The target was an ANTAR domain-containing protein from Streptomyces, or possibly one domain of it. Its site was largely helical, with hydrophobic side chains set among many charged and polar ones.

Target sequence: MTSSAHDATPTTAESRLRDEVERLRTENRQLHRALASHAVVDQAIGVLTVLGQITPQDGFTVLREASQHTNTRLSAVAEQVLKHAQGAALPEVLRAELRAALARHTGPRSDSSP

Starting nanobody (VHH): EVQLVESGGGLVQPGGSLRLSCAASGRTSSISGLGWFRQAPGKGRELVASITIRYGATYYPDSVEGRFTISRDNAKRMVYLQMNSLRAEDTAVYYCAAGFSIDSDDDYDYWGQGTQVTVSS

In silico complex, binder last:
């Protein structure tokens, strides 16, 4: 085991490099998680643009409002929307919040399909 | 790995305008959101404007709604805060902030060092 006080003198530069490698690895992991959650949110926005006949900007706002009102992570709300699009039931509280948020952003022709 | 540098602060009379700038450098492609915060003496930091990068959704608290506008220029890696109709209570140090998480609008990972805005007659 290395001593609790210091490694040997030549290892100071090695210790700084080791810390930098770990910092970069941690940052890399965080960026990969962010990328995955962005993808899920983007997919859920796509579902909401169809369901609500709304813009992608409005779709993001719908997810954010539902996330805030249910105290649930945005990416978790998005995941539920995707599962719902595939036939799964939404949790009741989330269903109510998503319906209310969509209604706030839906224009007068939400029933007109191309 | 992102650095933010604010500029454009100064002394301005009530009713005047200022435009703050924030230059971003480093690995900015990972940034999902940008914001401006302010901190008056003896008070906590408060958000005064935010914008999401991909969707362009903006937010302003009631205290600045209609007076402040956040915008950005991707080509120059700049974010701006246009402040109009300034009041004495807008006096604060203003900070630019950036985050890579989409899960919370309140979580910012990178902060500038701040620029002073003083509104005084």
């Amino acid at each position: 085991m290395t001593s609790s006080a210091h490694d040997a003198t030549p290892t100071t530069a090695e210790s700084r490099l080791r810390d930098e490698v770990e910092r970069l690895r941690t940052e890399n992991r965080q960026l990969h998680r962010a990328l995955a959650s962005h993808a899920v949110v983007d997919q859920a926005i796509g579902v909401l643009t169809v369901l609500g006949q709304i813009t992608p900007q409005d779709g993001f706002t719908v997810l954010r409002e539902a996330s805030q009102h249910t105290n649930t992570r945005l990416s978790a709300v998005a995941e539920q929307v995707l599962k719902h699009a595939q036939g799964a039931a939404l949790p009741e509280v989330l269903r109510a919040e998503l319906r209310a948020a969509l209604a706030r952003h839906t224009g007068p022709r939400s029933d007109s399909s191309p | 790995e992102v650095q933010l540098v604010e500029s454009g602060g100064g002394l301005v009379q009530p009713g005047g305008s200022l435009r703050l700038s924030c230059a971003a450098s480093g690995r900015t492609s990972s940034i999902s959101g940008l914001g401006w915060f302010r901190q008056a003496p003896g008070k906590g930091r408060e958000l005064v404007a935010s914008i999401t990068i991909r969707y362009g959704a903006t937010y302003y608290p009631d205290s600045v709604e209609g007076r402040f506008t956040i915008s950005r220029d991707n080509a120059k890696r700049m974010v701006y805060l246009q402040m109009n109709s300034l009041r004495a209570e807008d006096t604060a140090v203003y900070y630019c902030a950036a985050g890579f998480s989409i899960d919370s609008d309140d979580d910012y990972d990178y902060w500038g060092q701040g620029t002073q805005v003083t509104v005084s007659s």

Residues were numbered sequentially along each chain, not by an antibody scheme. All structures and binding outcomes were computed, and none was tested by experiment. Each step was compared with the working design, initially the starting nanobody, and mutations always refer to the binder.

The first step, R27F, replaced a CDR1 arginine that grazed target Glu27. When it was modelled, the complex was destabilized, and the mutation was dropped. No reliable pose emerged, perhaps because a favorable charge near the glutamate had been removed.

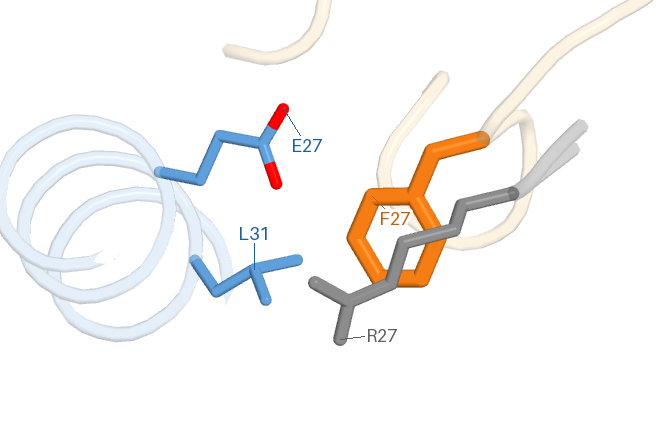
R27F near target Glu27 and Leu31, with the old side chain gray, the new one orange and target residues blue. Each close-up shows one of several predicted models, with close polar atoms joined by dashes; the description keeps to bonds found in a majority of the models.

Y55K replaced a CDR2 tyrosine that hydrogen-bonded to target Asp42 and packed against Ile45, Pro56 and Phe60. The variant appeared a weaker binder in the model and could not be placed with confidence. Lysine could in principle pair with Asp42, but probably could not cover the hydrophobic patch as a ring did.

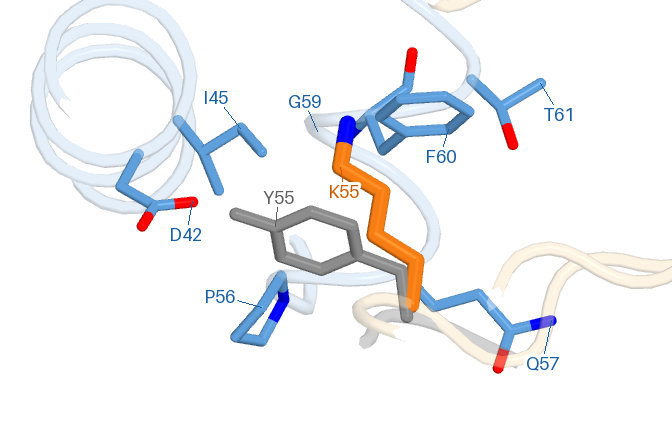
Y55K laid onto the working design's pose, with target Asp42, Ile45, Pro56 and Phe60.

R27K/A57L/F100N/S101T altered Arg27, Ala57 (against target Phe60), Phe100 (against Gln30 and Leu31, with a backbone hydrogen bond to His38) and Ser101 (at the edge of His38). The set seemed to hurt predicted binding and left the pose uncertain. Lost aromatic packing or crowding at Phe60 may have contributed, though no mutation was isolated.

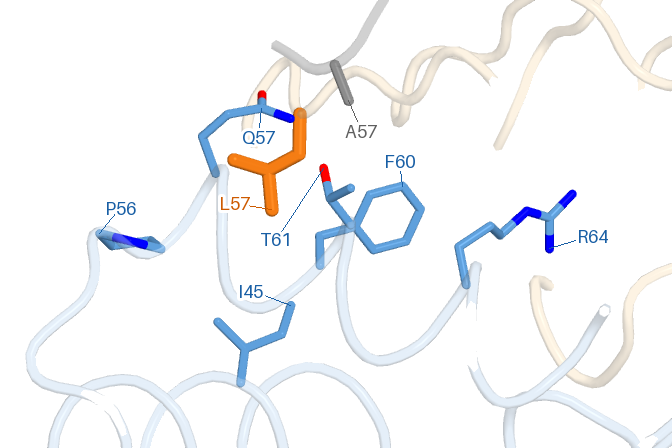
A57L with target Phe60 and its neighbors, including Gln57, Thr61 and Arg64.

S32T/R54K/Y55R/D103I changed Tyr55, Ser32 (brushing target His38), Arg54 (salt-bridged to Asp42) and Asp103, which lay against Arg73 and hydrogen-bonded to Ser75 and the backbone of Leu74 and Ser75. The modelled complex was destabilized, with no dependable pose. Among several possible causes, an isoleucine side chain could make none of the aspartate's hydrogen bonds.

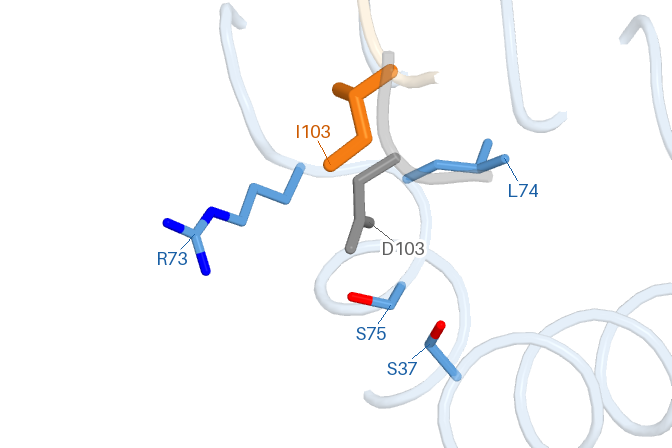
D103I laid onto the working design's pose, with target Ser37, Arg73, Leu74 and Ser75.

S101F enlarged the CDR3 serine that only skimmed target His38. The variant was predicted to bind more weakly and found no settled position. There may have been too little room for a ring between the loop and the target helix.

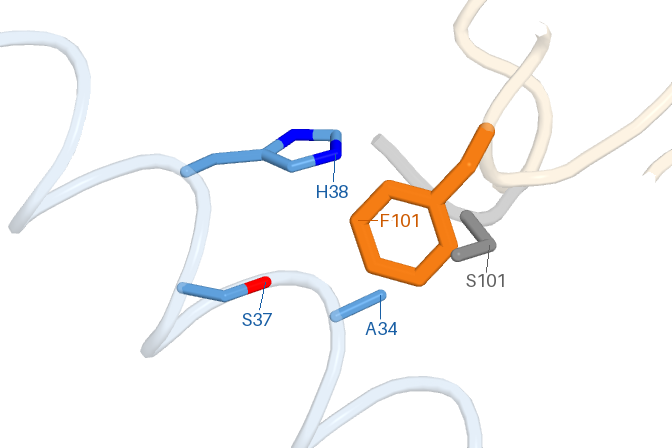
S101F laid onto the working design's pose, with target Ala34, Ser37 and His38.

R27T/S32N/R54Y/Y55W changed two marginal CDR1 contacts and both CDR2 partners of target Asp42. The combination seemed to impair predicted binding, and its placement was unreliable. Loss of the Arg54 salt bridge and the bulk of tryptophan were both plausible causes.

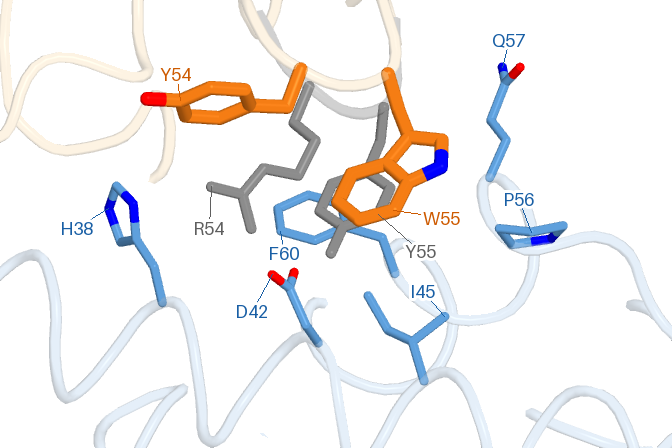
R54Y/Y55W laid onto the working design's pose, with target Asp42, Ile45, Pro56 and Phe60.

S30G/R54T/Y55F/D103K replaced Ser30, which rested on target Leu31, along with the Asp42 partners and the Ser75 partner Asp103. Modelling gave a less stable complex without a credible pose. Phenylalanine kept the ring but lacked the hydroxyl, and lysine brought positive charge toward target Arg73; their effects could not be separated from the rest.

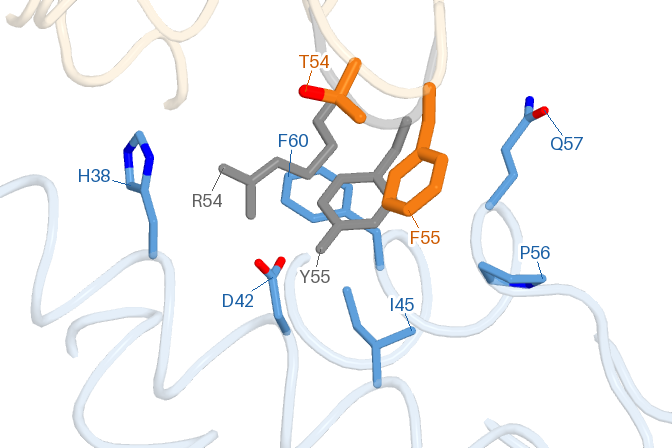
R54T/Y55F laid onto the working design's pose, with target His38, Asp42, Ile45 and Phe60.

D103T altered only the aspartate that engaged target Arg73, Leu74 and Ser75. This variant was an apparently weaker binder in the model, with its pose unresolved. A short, neutral hydroxyl side chain probably could not replace a carboxylate accepting several hydrogen bonds beside an arginine.

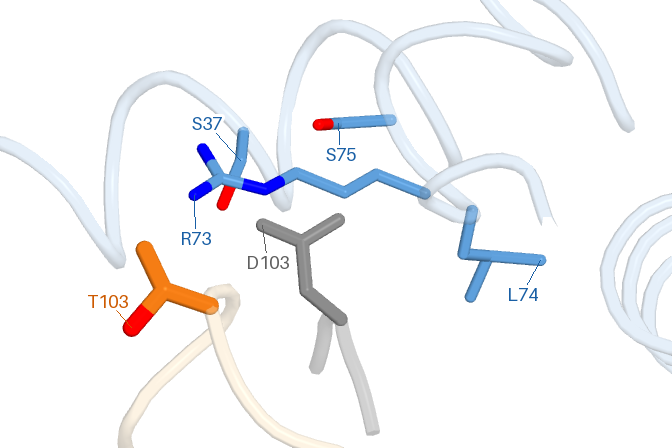
D103T laid onto the working design's pose, with target Ser37, Arg73, Leu74 and Ser75.

S30T/Y55H/D103N/D105I changed the contacts with target Leu31, Asp42 and Ser75, and replaced Asp105, the salt-bridge partner of Arg64. The set appeared to harm predicted binding and yielded no trustworthy pose. Removing two negative charges that faced target arginines was one possible explanation.

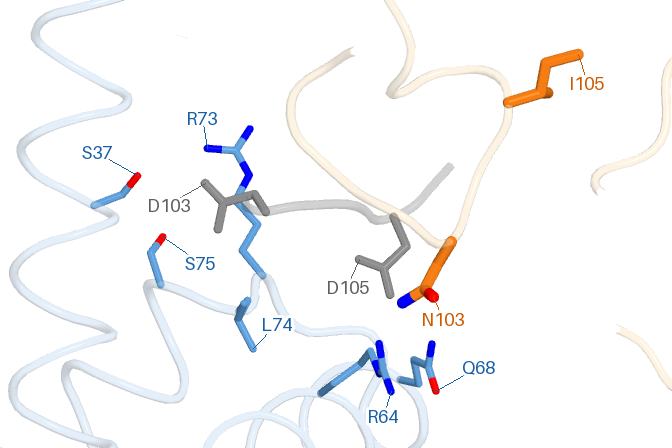
D103N/D105I laid onto the working design's pose, with target Arg64, Gln68, Arg73 and Ser75.

Y55E placed an acid where tyrosine had spanned target Asp42 and the hydrophobic patch. When it was modelled, the complex was destabilized and its geometry uncertain. Repulsion from Asp42 was possible, but since lysine had also fared poorly, loss of the tyrosine itself was the simpler inference.

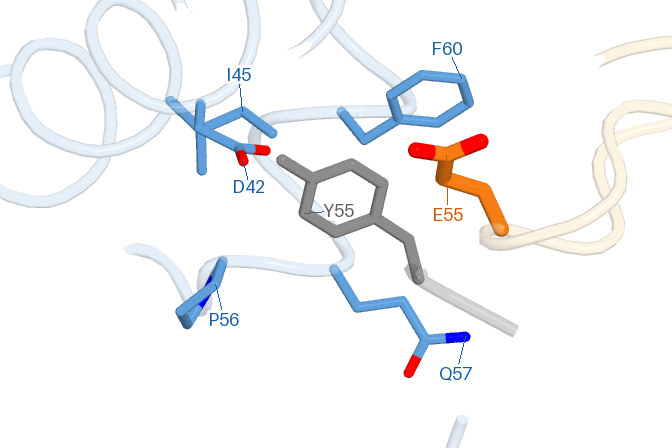
Y55E with target Asp42, Ile45, Pro56, Gln57 and Phe60.

Y110N replaced a CDR3 tyrosine that made no lasting contact with the target. The variant was computed to be a weaker binder and lacked a reliable pose. The contacts did not explain this, although the ring may have supported the loop's shape.

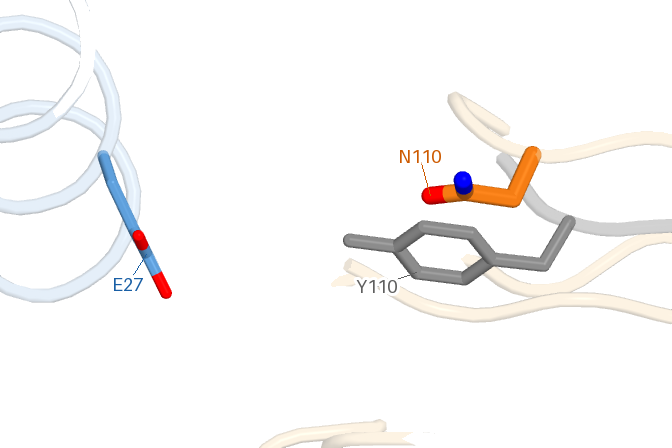
Y110N with target Glu27.

S101I put a branched hydrocarbon in place of the serine bordering target His38. It seemed to hurt predicted binding, and the nanobody could not be confidently positioned. Together with S101F, this suggested that the position preferred a small or polar residue.

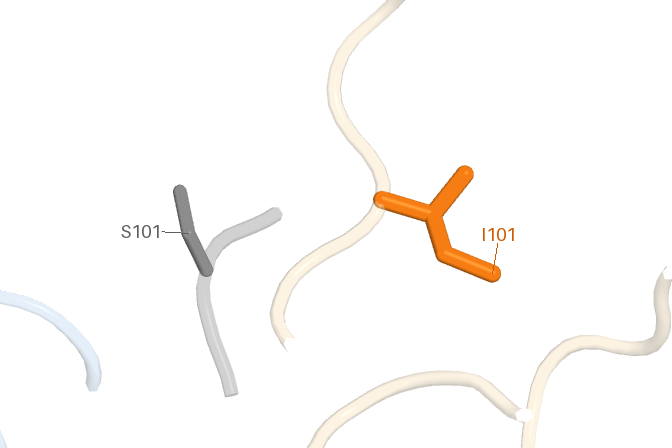
S101I laid onto the working design's pose, with no target residue close enough to be drawn.

D103Y substituted a ring for the carboxylate bonded to target Leu74 and Ser75. The predicted complex was less stable and had no well-defined pose. As with threonine, a hydroxyl was apparently no substitute for the charged group.

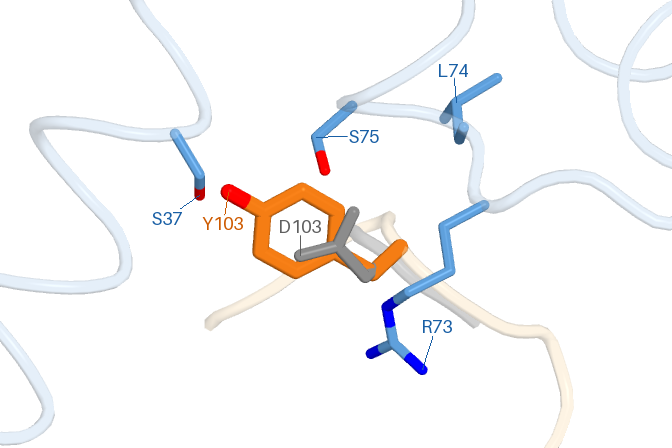
D103Y with target Ser37, Arg73, Leu74 and Ser75.

R27V/Y55M/G56S/D105R altered Arg27 near target Glu27, Tyr55 on the hydrophobic patch, Gly56 at the edge of Gln57 and Asp105 opposite Arg64. The variant seemed a weaker binder in the model, without a dependable pose. Loss of the ring or repulsion between arginines could have been responsible. The starting nanobody remained the working design.

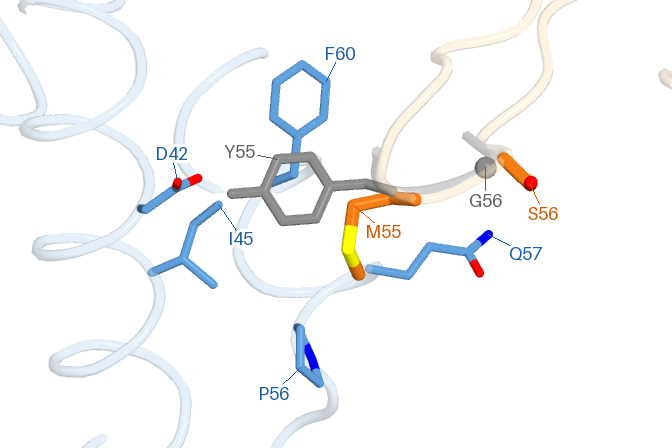
Y55M/G56S laid onto the working design's pose, with target Asp42, Ile45, Gln57 and Phe60.

S32D/T52S/F100Y/I102L changed Ser32 (near target His38), Thr52 (on Phe60), Phe100 (on Gln30 and Leu31) and Ile102 (against His38, Val41, Phe60 and Leu74). The set seemed to help predicted binding and became the working design. Asp32 packed on and hydrogen-bonded to His38, while Tyr100 kept the ring's packing and added a hydrogen bond to Glu27. Ser52 stayed on Phe60, and Leu102 lay against Phe60 and Arg64, bonding to the latter through its backbone. Binder Arg54 and Ser101 also gained packing on His38 and Ala34, respectively, although Arg27 came near the like-charged Arg23. Adding hydrogen bonds while keeping hydrophobic cover probably helped, but no single mutation could be credited.

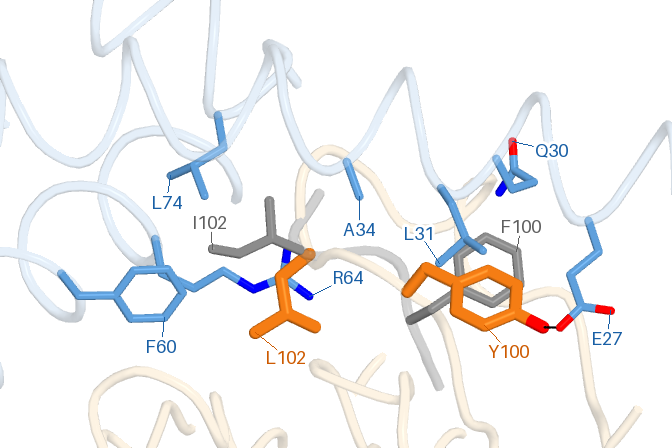
F100Y/I102L with target Glu27, Gln30, Leu31, Phe60, Arg64 and Leu74.

G99A added a methyl group to a CDR3 residue with no persistent target contact. When it was modelled, the complex was stabilized, and the mutation was kept. Ala99 made no steady contact either, so the benefit may have come from restricting a flexible backbone.

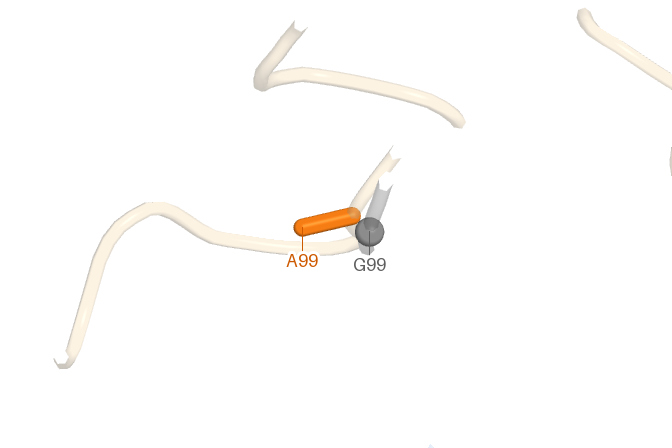
G99A, with no target residue close enough to be drawn.

D109P replaced a CDR3 aspartate that lightly touched target Gln30. The variant was predicted to be a much stronger binder and was retained. Pro109 packed on Gln30, and contacts shifted elsewhere: binder Tyr55 reached Gln57, Ser104 met Arg73, and Asp103 gained a hydrogen bond to Ser37 while losing one to the Leu74 backbone. Proline restricts backbone rotation, so it plausibly held CDR3 in a shape suited to the site.

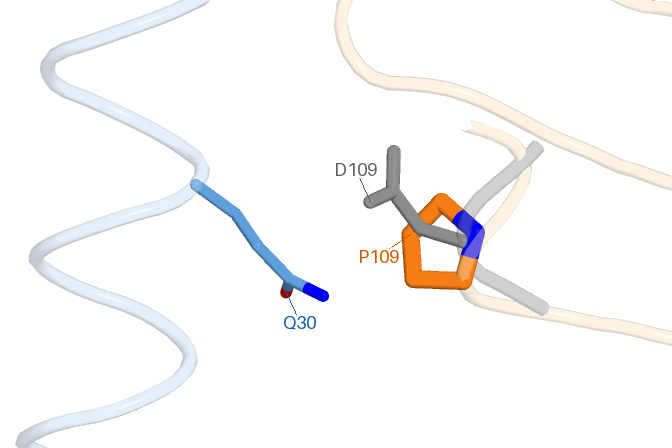
D109P with target Gln30.

The best design overall carried S32D/T52S/G99A/F100Y/I102L/D109P. Its interface was modelled with confidence, and its predicted binding was far better than that of the starting nanobody.

Final sequence: EVQLVESGGGLVQPGGSLRLSCAASGRTSSIDGLGWFRQAPGKGRELVASISIRYGATYYPDSVEGRFTISRDNAKRMVYLQMNSLRAEDTAVYYCAAAYSLDSDDDYPYWGQGTQVTVSS

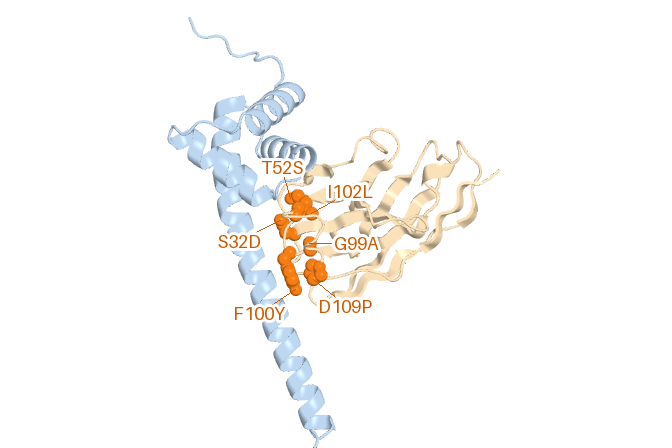
The whole final complex, with the target pale blue, the binder pale orange and side chains differing from the start as orange spheres.

In CDR2, the predictions favored Tyr55, with its ring on target Ile45, Pro56 and Phe60 and its hydroxyl on Asp42, beside Arg54 as a salt-bridge partner. In CDR3 they favored Asp103 against target Ser37, Arg73 and Ser75, with binder Asp105 and Asp107 pairing with Arg64 and Arg73. The best model also had an aromatic hydrogen-bond donor at binder position 100, leucine at 102, Asp32 against target His38 and Arg27 salt-bridged to Glu27. Single mutations supported Ala99 and Pro109, probably as constraints on the loop. The predictions disfavored charged residues at 55, loss of the carboxylate at 103, bulky hydrophobic residues at 101, phenylalanine at 27 and asparagine at 110.